# Nanobody mutations at the interface with LivF

The target is LivF, the ATP-binding protein of a bacterial high-affinity transporter for branched-chain amino acids.

Target sequence: MLSVTDLTVHHGRVAAVQGLSLDVREGEFVGLVGHNGAGKTTTLMTIVGAYRPTSGSVGFDGRDLTRLSPDRILRAGVSMVPEGRRIFGRLSVGENLKIGAICRRERRQVDEDLDRMLERFPVLKKTWHKPGAQLSGGEQQQLAIARALLASPRLLLLDEPTLGLAPLMVDRVFDILEQLHAEGLTILLVEQNAARTIEVADRTYVLRTGGRVQFHGTSEELAAMGDFESAYIGMG

Starting nanobody: EVQLVESGGGLVQPGRSLTLSCAASGFTFGEDVYGWYRQAPGKQRELVAAIGSDSTLYADSVKGRFTISRDNAKNSIYLQMNSLRPEDTALYYCAALNLFIAQEYWGQGTQVTVSS

The predicted pose of the binder on its target:
């Protein structure tokens, strides 16, 4: 489904990602882990067209996304939940959700998806008229996920969606992702918490400093590597 | 440094037309979602219309009467308002929203008053 090939991305003179390759198969839950500055966010932002790569390519179901605009990538079926619960604080919950569907053409289906979204996230129905800035951090994260889902993505990218959340809300976020995956959604999850990500993912890529893949494998393969926890701790 | 400047508001009679303009500066225009929002006295701010690269969204209350458009070369968006009603009286805001990083920029607003 997703194929990232030899991706290199610079921020000014700094190479944030260097020769990174990864793939995500349809229906897979793939983790991408590493410490801050390992190129995780830069990788996601490049996939969605917010950043342009210096070299390399991004493929999605045989289509080249590398130079497409963000709204065309969204229409192709790639949606992102950004780091930091970046909802539109001055818009209402309802307005945040409706903007998430801006690139969709099937209005009846959008209305049905919205109804299902409010069933999955009852707090969003309760807070429908509140500005996003008035929500708690956990409620803002649920809004961010729901907004991304209203684009009806085939691939959902998430950038550290549990950062700064209380343990109960961290559990809630992972439960939501596991439910979406069980329903057939393809997921690429960026997290600093390697242990929890590996528990839920089918495969995980481990980045090292400089935005390079250090190794990758299934949760079973990574667990079998005798020094696995040491490699994780050394990464973070 | 990022600025959105609305213009074109004023007092008009019901049934008349008005065009609002919003000029953007201080960022690269093109990939954000742009929109018009309004706030009537005593009411919450509401979405009027939004435009992406090739998509538009309208509030039900204005559908068929208002048209949003954009001119990337001039870094501007427009709201053509036809068949104006007293209910359209509001302070109209232009906004630029980045969907991927949730960055938002707002103008100061332009007043539209529809009365006899």

Numbering is sequential along each chain, with no antibody scheme. The site is made mostly of helices and loops. The binder's CDR3 lies against hydrophobic target residues, including M45, V48, F88 and I99, while CDR2 faces the target's charged D71 and R75. The framework meets target R90, L91 and E95.

All structures and binding effects here are computed, and none has been measured. Each mutant is compared with its parent, the best design so far.

## F to S at position 100

In CDR3, F100 rests against target V48, P70 and M80. With serine, the modelled interface improves greatly, and this mutant becomes the parent.

S100 only grazes that surface. Elsewhere some contacts disappear, but binder L99 reaches target L74, L57 meets target I102, and Q44 hydrogen-bonds to the backbone of target H129. Removing the bulky ring may let the whole binder settle more favorably.

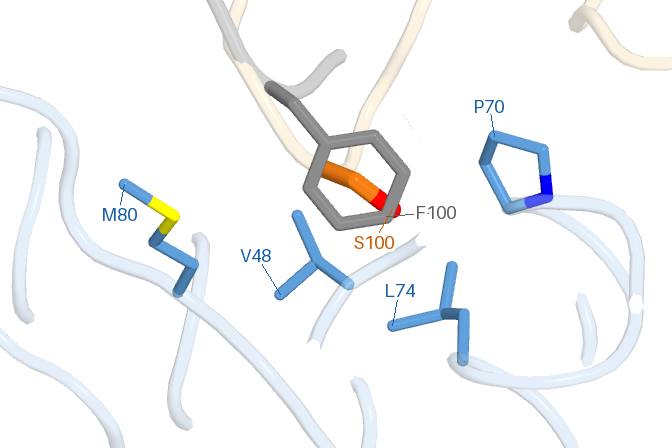
F to S at position 100 near target V48, P70, L74 and M80, with the old side chain gray, the new one orange and target residues blue. Only one of the repeated predictions is pictured each time, with dashes for its possible hydrogen bonds; only those that persist from model to model count as bonds in the text.

## L to V at position 97

Binder L97 touches target F88 and I99. Shortening it to valine is expected to reduce affinity, so leucine stays. V97 keeps F88 but loses I99, probably because it is too short to span the two.

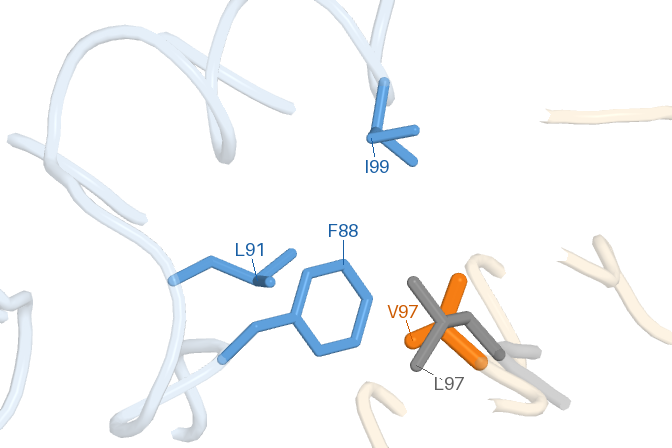
L to V at position 97, with target F88, L91 and I99.

## I to L at position 101

I101 in CDR3 lies against target M45. The modelled interface deteriorates with leucine, and the parent stands. L101 retains M45 and adds target A50, so its own contacts do not explain the decline.

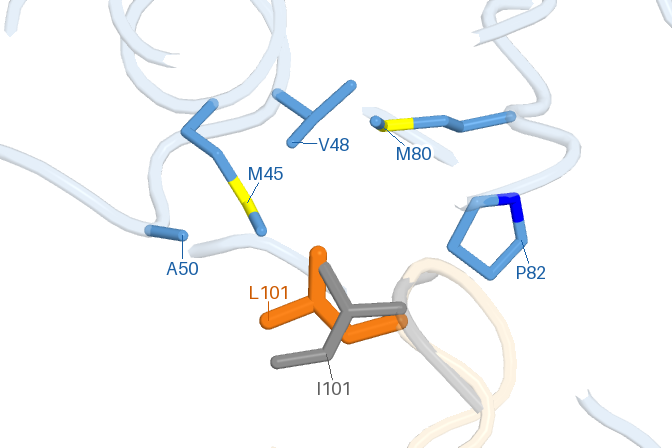
I to L at position 101, near target M45, V48 and A50.

## L to I at position 99

Binder L99 sits among target L74, F88 and I99. Isoleucine is expected to reduce affinity and is not kept. It touches the same residues, which leaves the cause unclear.

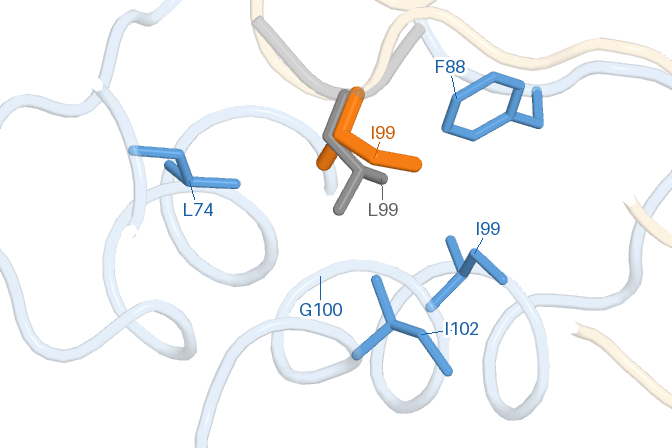
L to I at position 99, among target L74, F88 and I99.

## S to V at position 53

In CDR2, S53 hydrogen-bonds to target D71. Valine leaves the modelled interface essentially unchanged, and the parent is retained. V53 leans on D71 without the bond, suggesting that this bond is dispensable.

Binder R45 loses contact with target R90, as in the preceding rejected mutants, so that loss alone is unlikely to explain their decline.

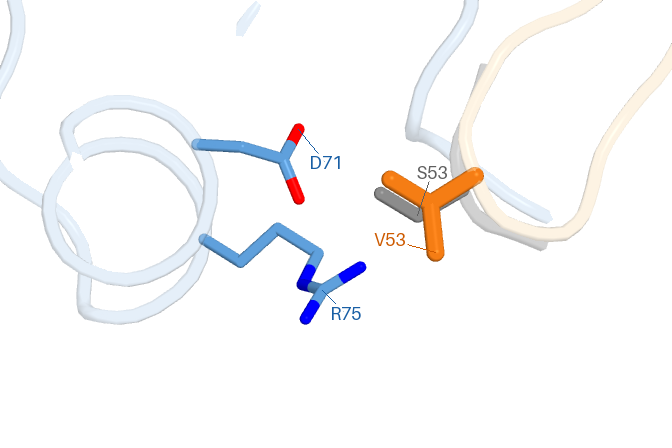
S to V at position 53, beside target D71 and R75.

## A to W at position 102

The small A102 of CDR3 contacts target R86. Tryptophan is expected to leave affinity about the same, so alanine remains.

W102 hydrogen-bonds to the backbone of target M80 and touches target P82, F88 and R147. Meanwhile, binder S53 loses its bond to target D71, and binder L99 parts from target I99. Gains and losses may cancel.

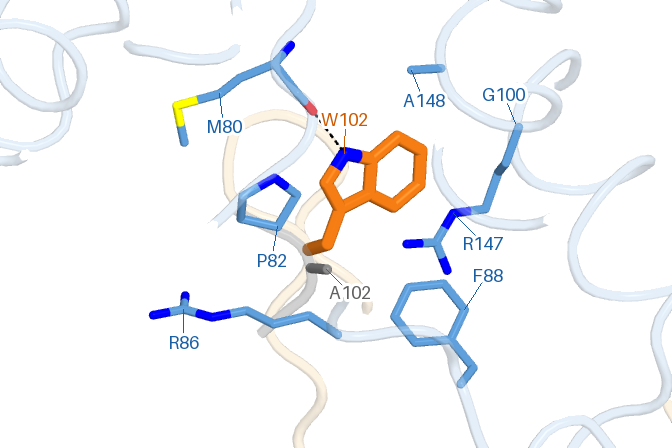
A to W at position 102, with target M80, P82, F88 and R147.

## L to F at position 97, L to S at 99, A to D at 102 and E to L at 104

In the parent, L97 and L99 both touch target F88 and I99, with L99 also reaching target L74. Binder A102 meets target R86, and binder E104 meets target F88. The modelled interface deteriorates sharply, and the set is dropped.

No reliable binding arrangement emerges, so new contacts cannot be assigned. Placing serine and aspartate near a hydrophobic patch may be costly, but no single mutation can be blamed.

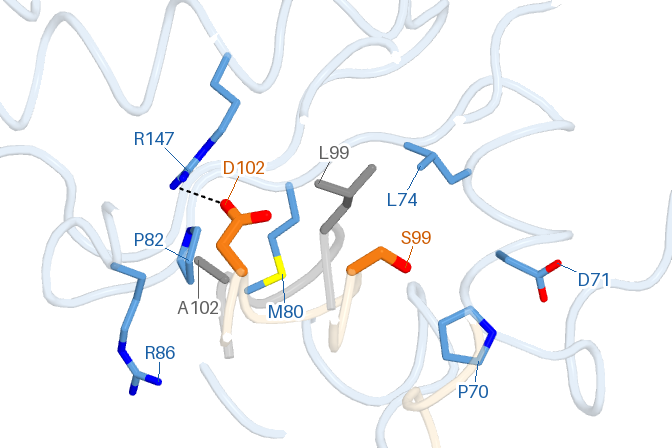
A to D at position 102 and L to S at 99, with target L74, P82, R86 and R147.

## E to I at position 104

Binder E104 lies alongside target F88. The switch to isoleucine is expected to reduce affinity, and glutamate stays.

I104 still touches F88, but distant contacts shift. Among other changes, binder V33 loses target I102 while binder A50 gains it. The mutation may disturb how the binder sits without finding a new partner of its own.

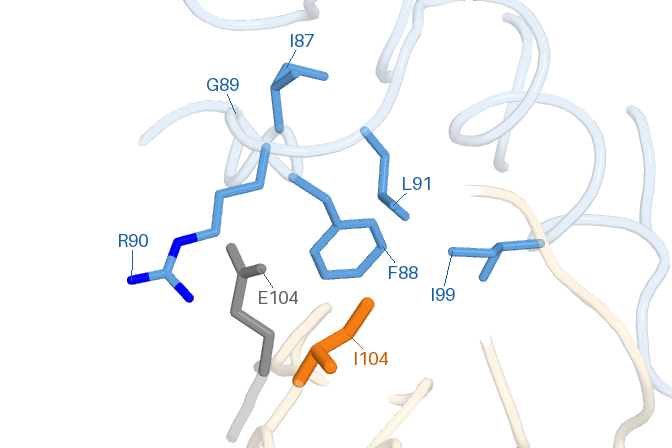
E to I at position 104, near target F88, G89 and R90.

## V to L at position 33

V33 in CDR1 touches target I102. Leucine makes the modelled interface deteriorate greatly and is discarded. L33 reaches both I99 and I102 of the target, so lost local contact is not the cause. The longer side chain may crowd this spot.

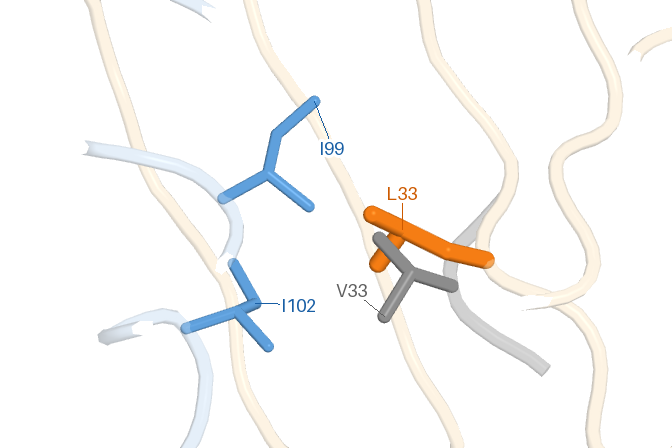
V to L at position 33, facing target I99 and I102.

## E to Q at position 31, L to F at 97, L to M at 99 and E to F at 104

Binder E31 touches target S69, while L97, L99 and E104 share target F88 and between them cover target L74 and I99. Together, these mutations are expected to reduce affinity greatly, and none is kept.

Q31 has no stable partner. F97, M99 and F104 all contact target I99, although M99 loses target F88. The combined bulk may be too much for this patch, but the individual effects cannot be separated.

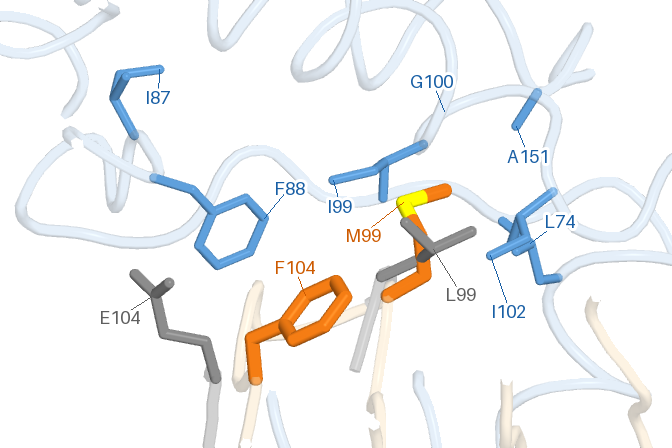
L to M at position 99 and E to F at 104, with target L74, F88, I99 and I102.

## G to F at position 52

G52 in CDR2 makes only glancing contact with target I102. With phenylalanine the modelled interface improves, giving a new parent.

The ring lies against target D71, L74, R75, I102 and C103, apparently filling space that glycine leaves empty. Nearby, binder S55 trades a hydrogen bond with the backbone of target I102 for one with target R75, and binder S53 releases target D71.

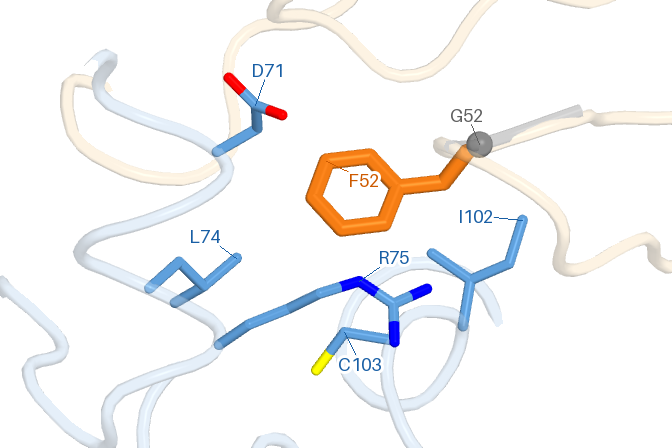
G to F at position 52, among target D71, L74, R75, I102 and C103.

## S to Q at position 53, D to E at 54, S to N at 55 and Q to T at 103

Target R75 is brushed by binder S53, salt-bridged by D54 and hydrogen-bonded by S55, which also touches target I102. Binder Q103 skims target R86 and F88. The combination is expected to enhance affinity and becomes the parent.

Q53 hydrogen-bonds to target D71 and R75, and E54 forms salt bridges with target R75 and R105. N55 bonds to the target backbone at I102, C103 and R104, while T103 stays peripheral. Longer polar side chains in CDR2 plausibly reach more partners, though no mutation is tested alone.

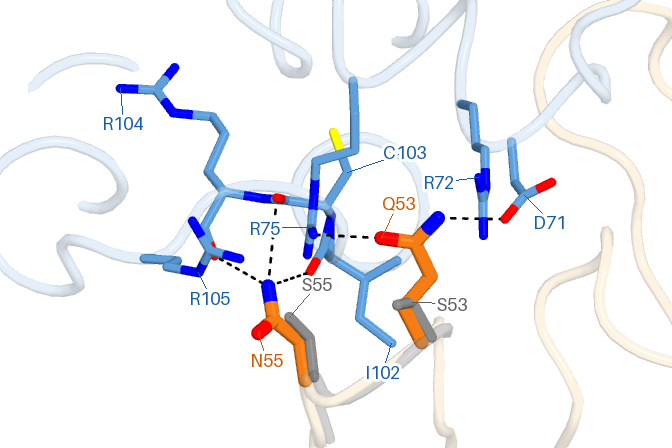
S to N at position 55 and S to Q at 53, with target D71, R75, I102, C103 and R104.

## E to R at position 31, L to F at 57, S to F at 100 and T to S at 103

Binder E31 contacts target S69 and P70, and L57 contacts target K98 and I102. S100 meets target V48, while T103 grazes target R86 and F88. The modelled interface deteriorates severely, so the parent stands.

R31, F57 and S103 make only faint contacts. F100 touches target M45, V48, A50 and P70, but binder Q44 loses its bond to target H129. This fits the earlier inference that a ring at position 100 hinders seating, although the other mutations may contribute.

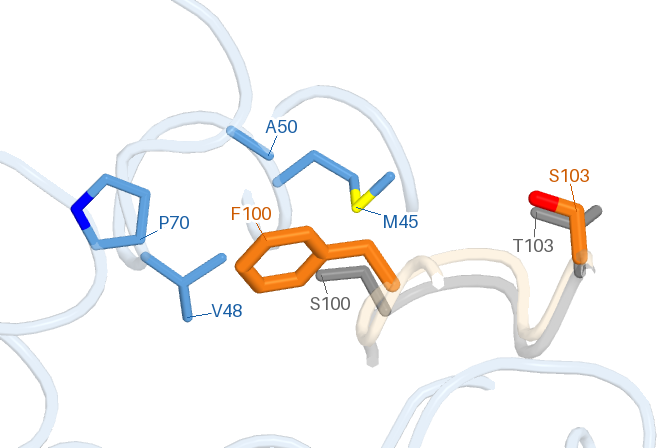
S to F at position 100 and T to S at 103, with target M45, V48, A50 and P70 and the old binder overlaid on the new pose.

## L to I at position 99, in the current parent

Binder L99 still touches target L74, F88 and I99. This time isoleucine makes no appreciable difference to expected affinity, and leucine is retained. The new side chain keeps target L74 and I99 but loses F88. Its effect seems to depend on the surrounding sequence, with no benefit in either parent.

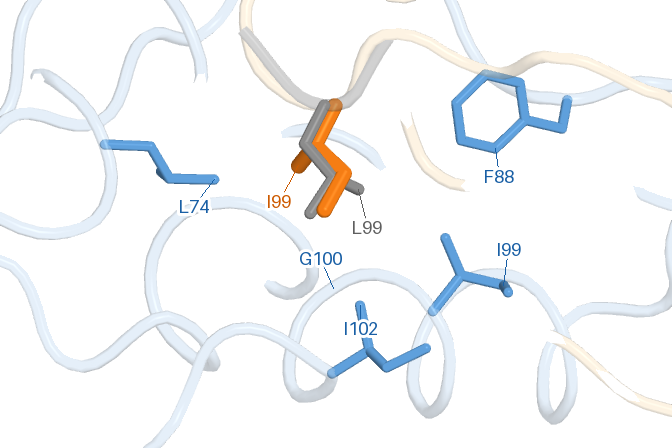
L to I at position 99, near target L74, F88 and I99.

## Q to W at position 53

Binder Q53 hydrogen-bonds to target D71 and R75. The modelled interface holds steady with tryptophan, which is not carried forward. W53 keeps the D71 bond and lies across target D71, R72 and R75, perhaps making up for the lost R75 bond.

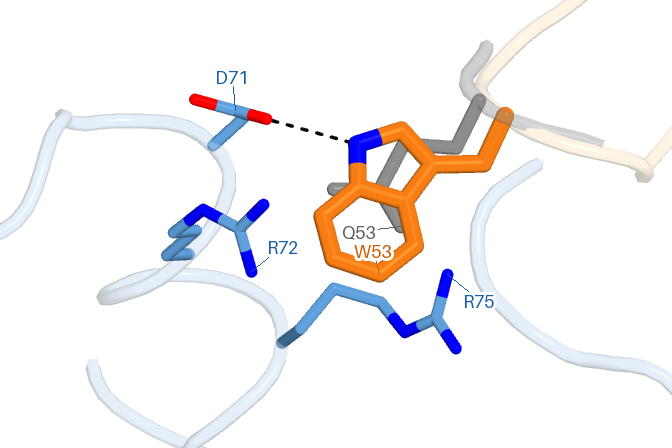
Q to W at position 53, beside target D71, R72 and R75.

## A to V at position 102

Binder A102 rests against target R86. Expected affinity is about the same with valine, so the parent remains. V102 adds target P82, I87 and F88, while binder I101 loses target A50. As with tryptophan, extra contact here appears to bring no net gain.

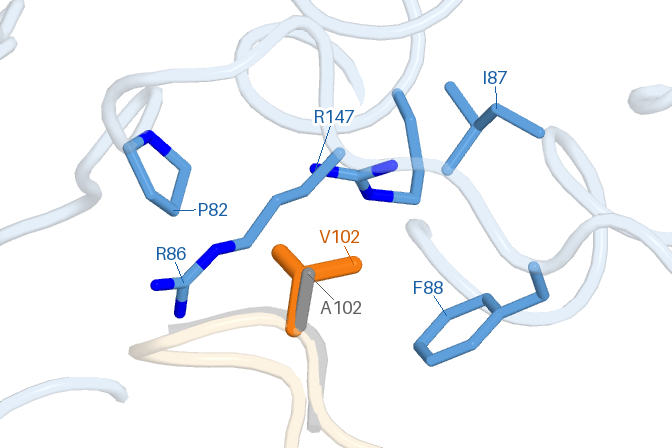
A to V at position 102, with target P82, R86, I87 and F88.

## The resulting design

The best design carries F to S at position 100, G to F at 52, S to Q at 53, D to E at 54, S to N at 55 and Q to T at 103. Its modelled interface improves greatly on the starting one and is predicted with confidence.

Final sequence: EVQLVESGGGLVQPGRSLTLSCAASGFTFGEDVYGWYRQAPGKQRELVAAIFQENTLYADSVKGRFTISRDNAKNSIYLQMNSLRPEDTALYYCAALNLSIATEYWGQGTQVTVSS

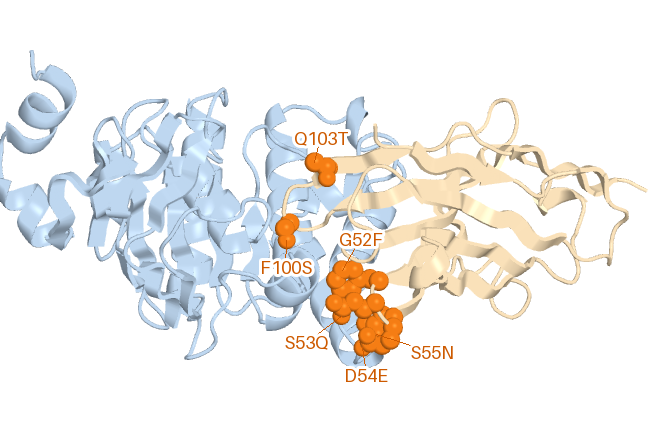
The final complex, with the target pale blue, the binder pale orange and the side chains that differ from the start as orange spheres.

## What LivF wants from a binder

In CDR2, the predictions favor phenylalanine at position 52, between target L74, R75 and I102. Beside it they favor polar side chains with enough reach: E54 for the target's arginines and N55 for its backbone. Position 53 accepts glutamine or tryptophan about equally.

Over target F88, I99 and I102, they favor aliphatic binder residues of the original size, namely V33, L97 and L99. They also favor a small serine at binder position 100, isoleucine at 101 and glutamate at 104, with alanine sufficient at 102. Framework Y37 and W106 cover target L91, though neither is varied.

The predictions argue against phenylalanine at position 100, lengthening 33, shortening 97, and loading the hydrophobic patch with several bulky or polar replacements at once. A side chain that touches more of the target does not necessarily give a better modelled interface.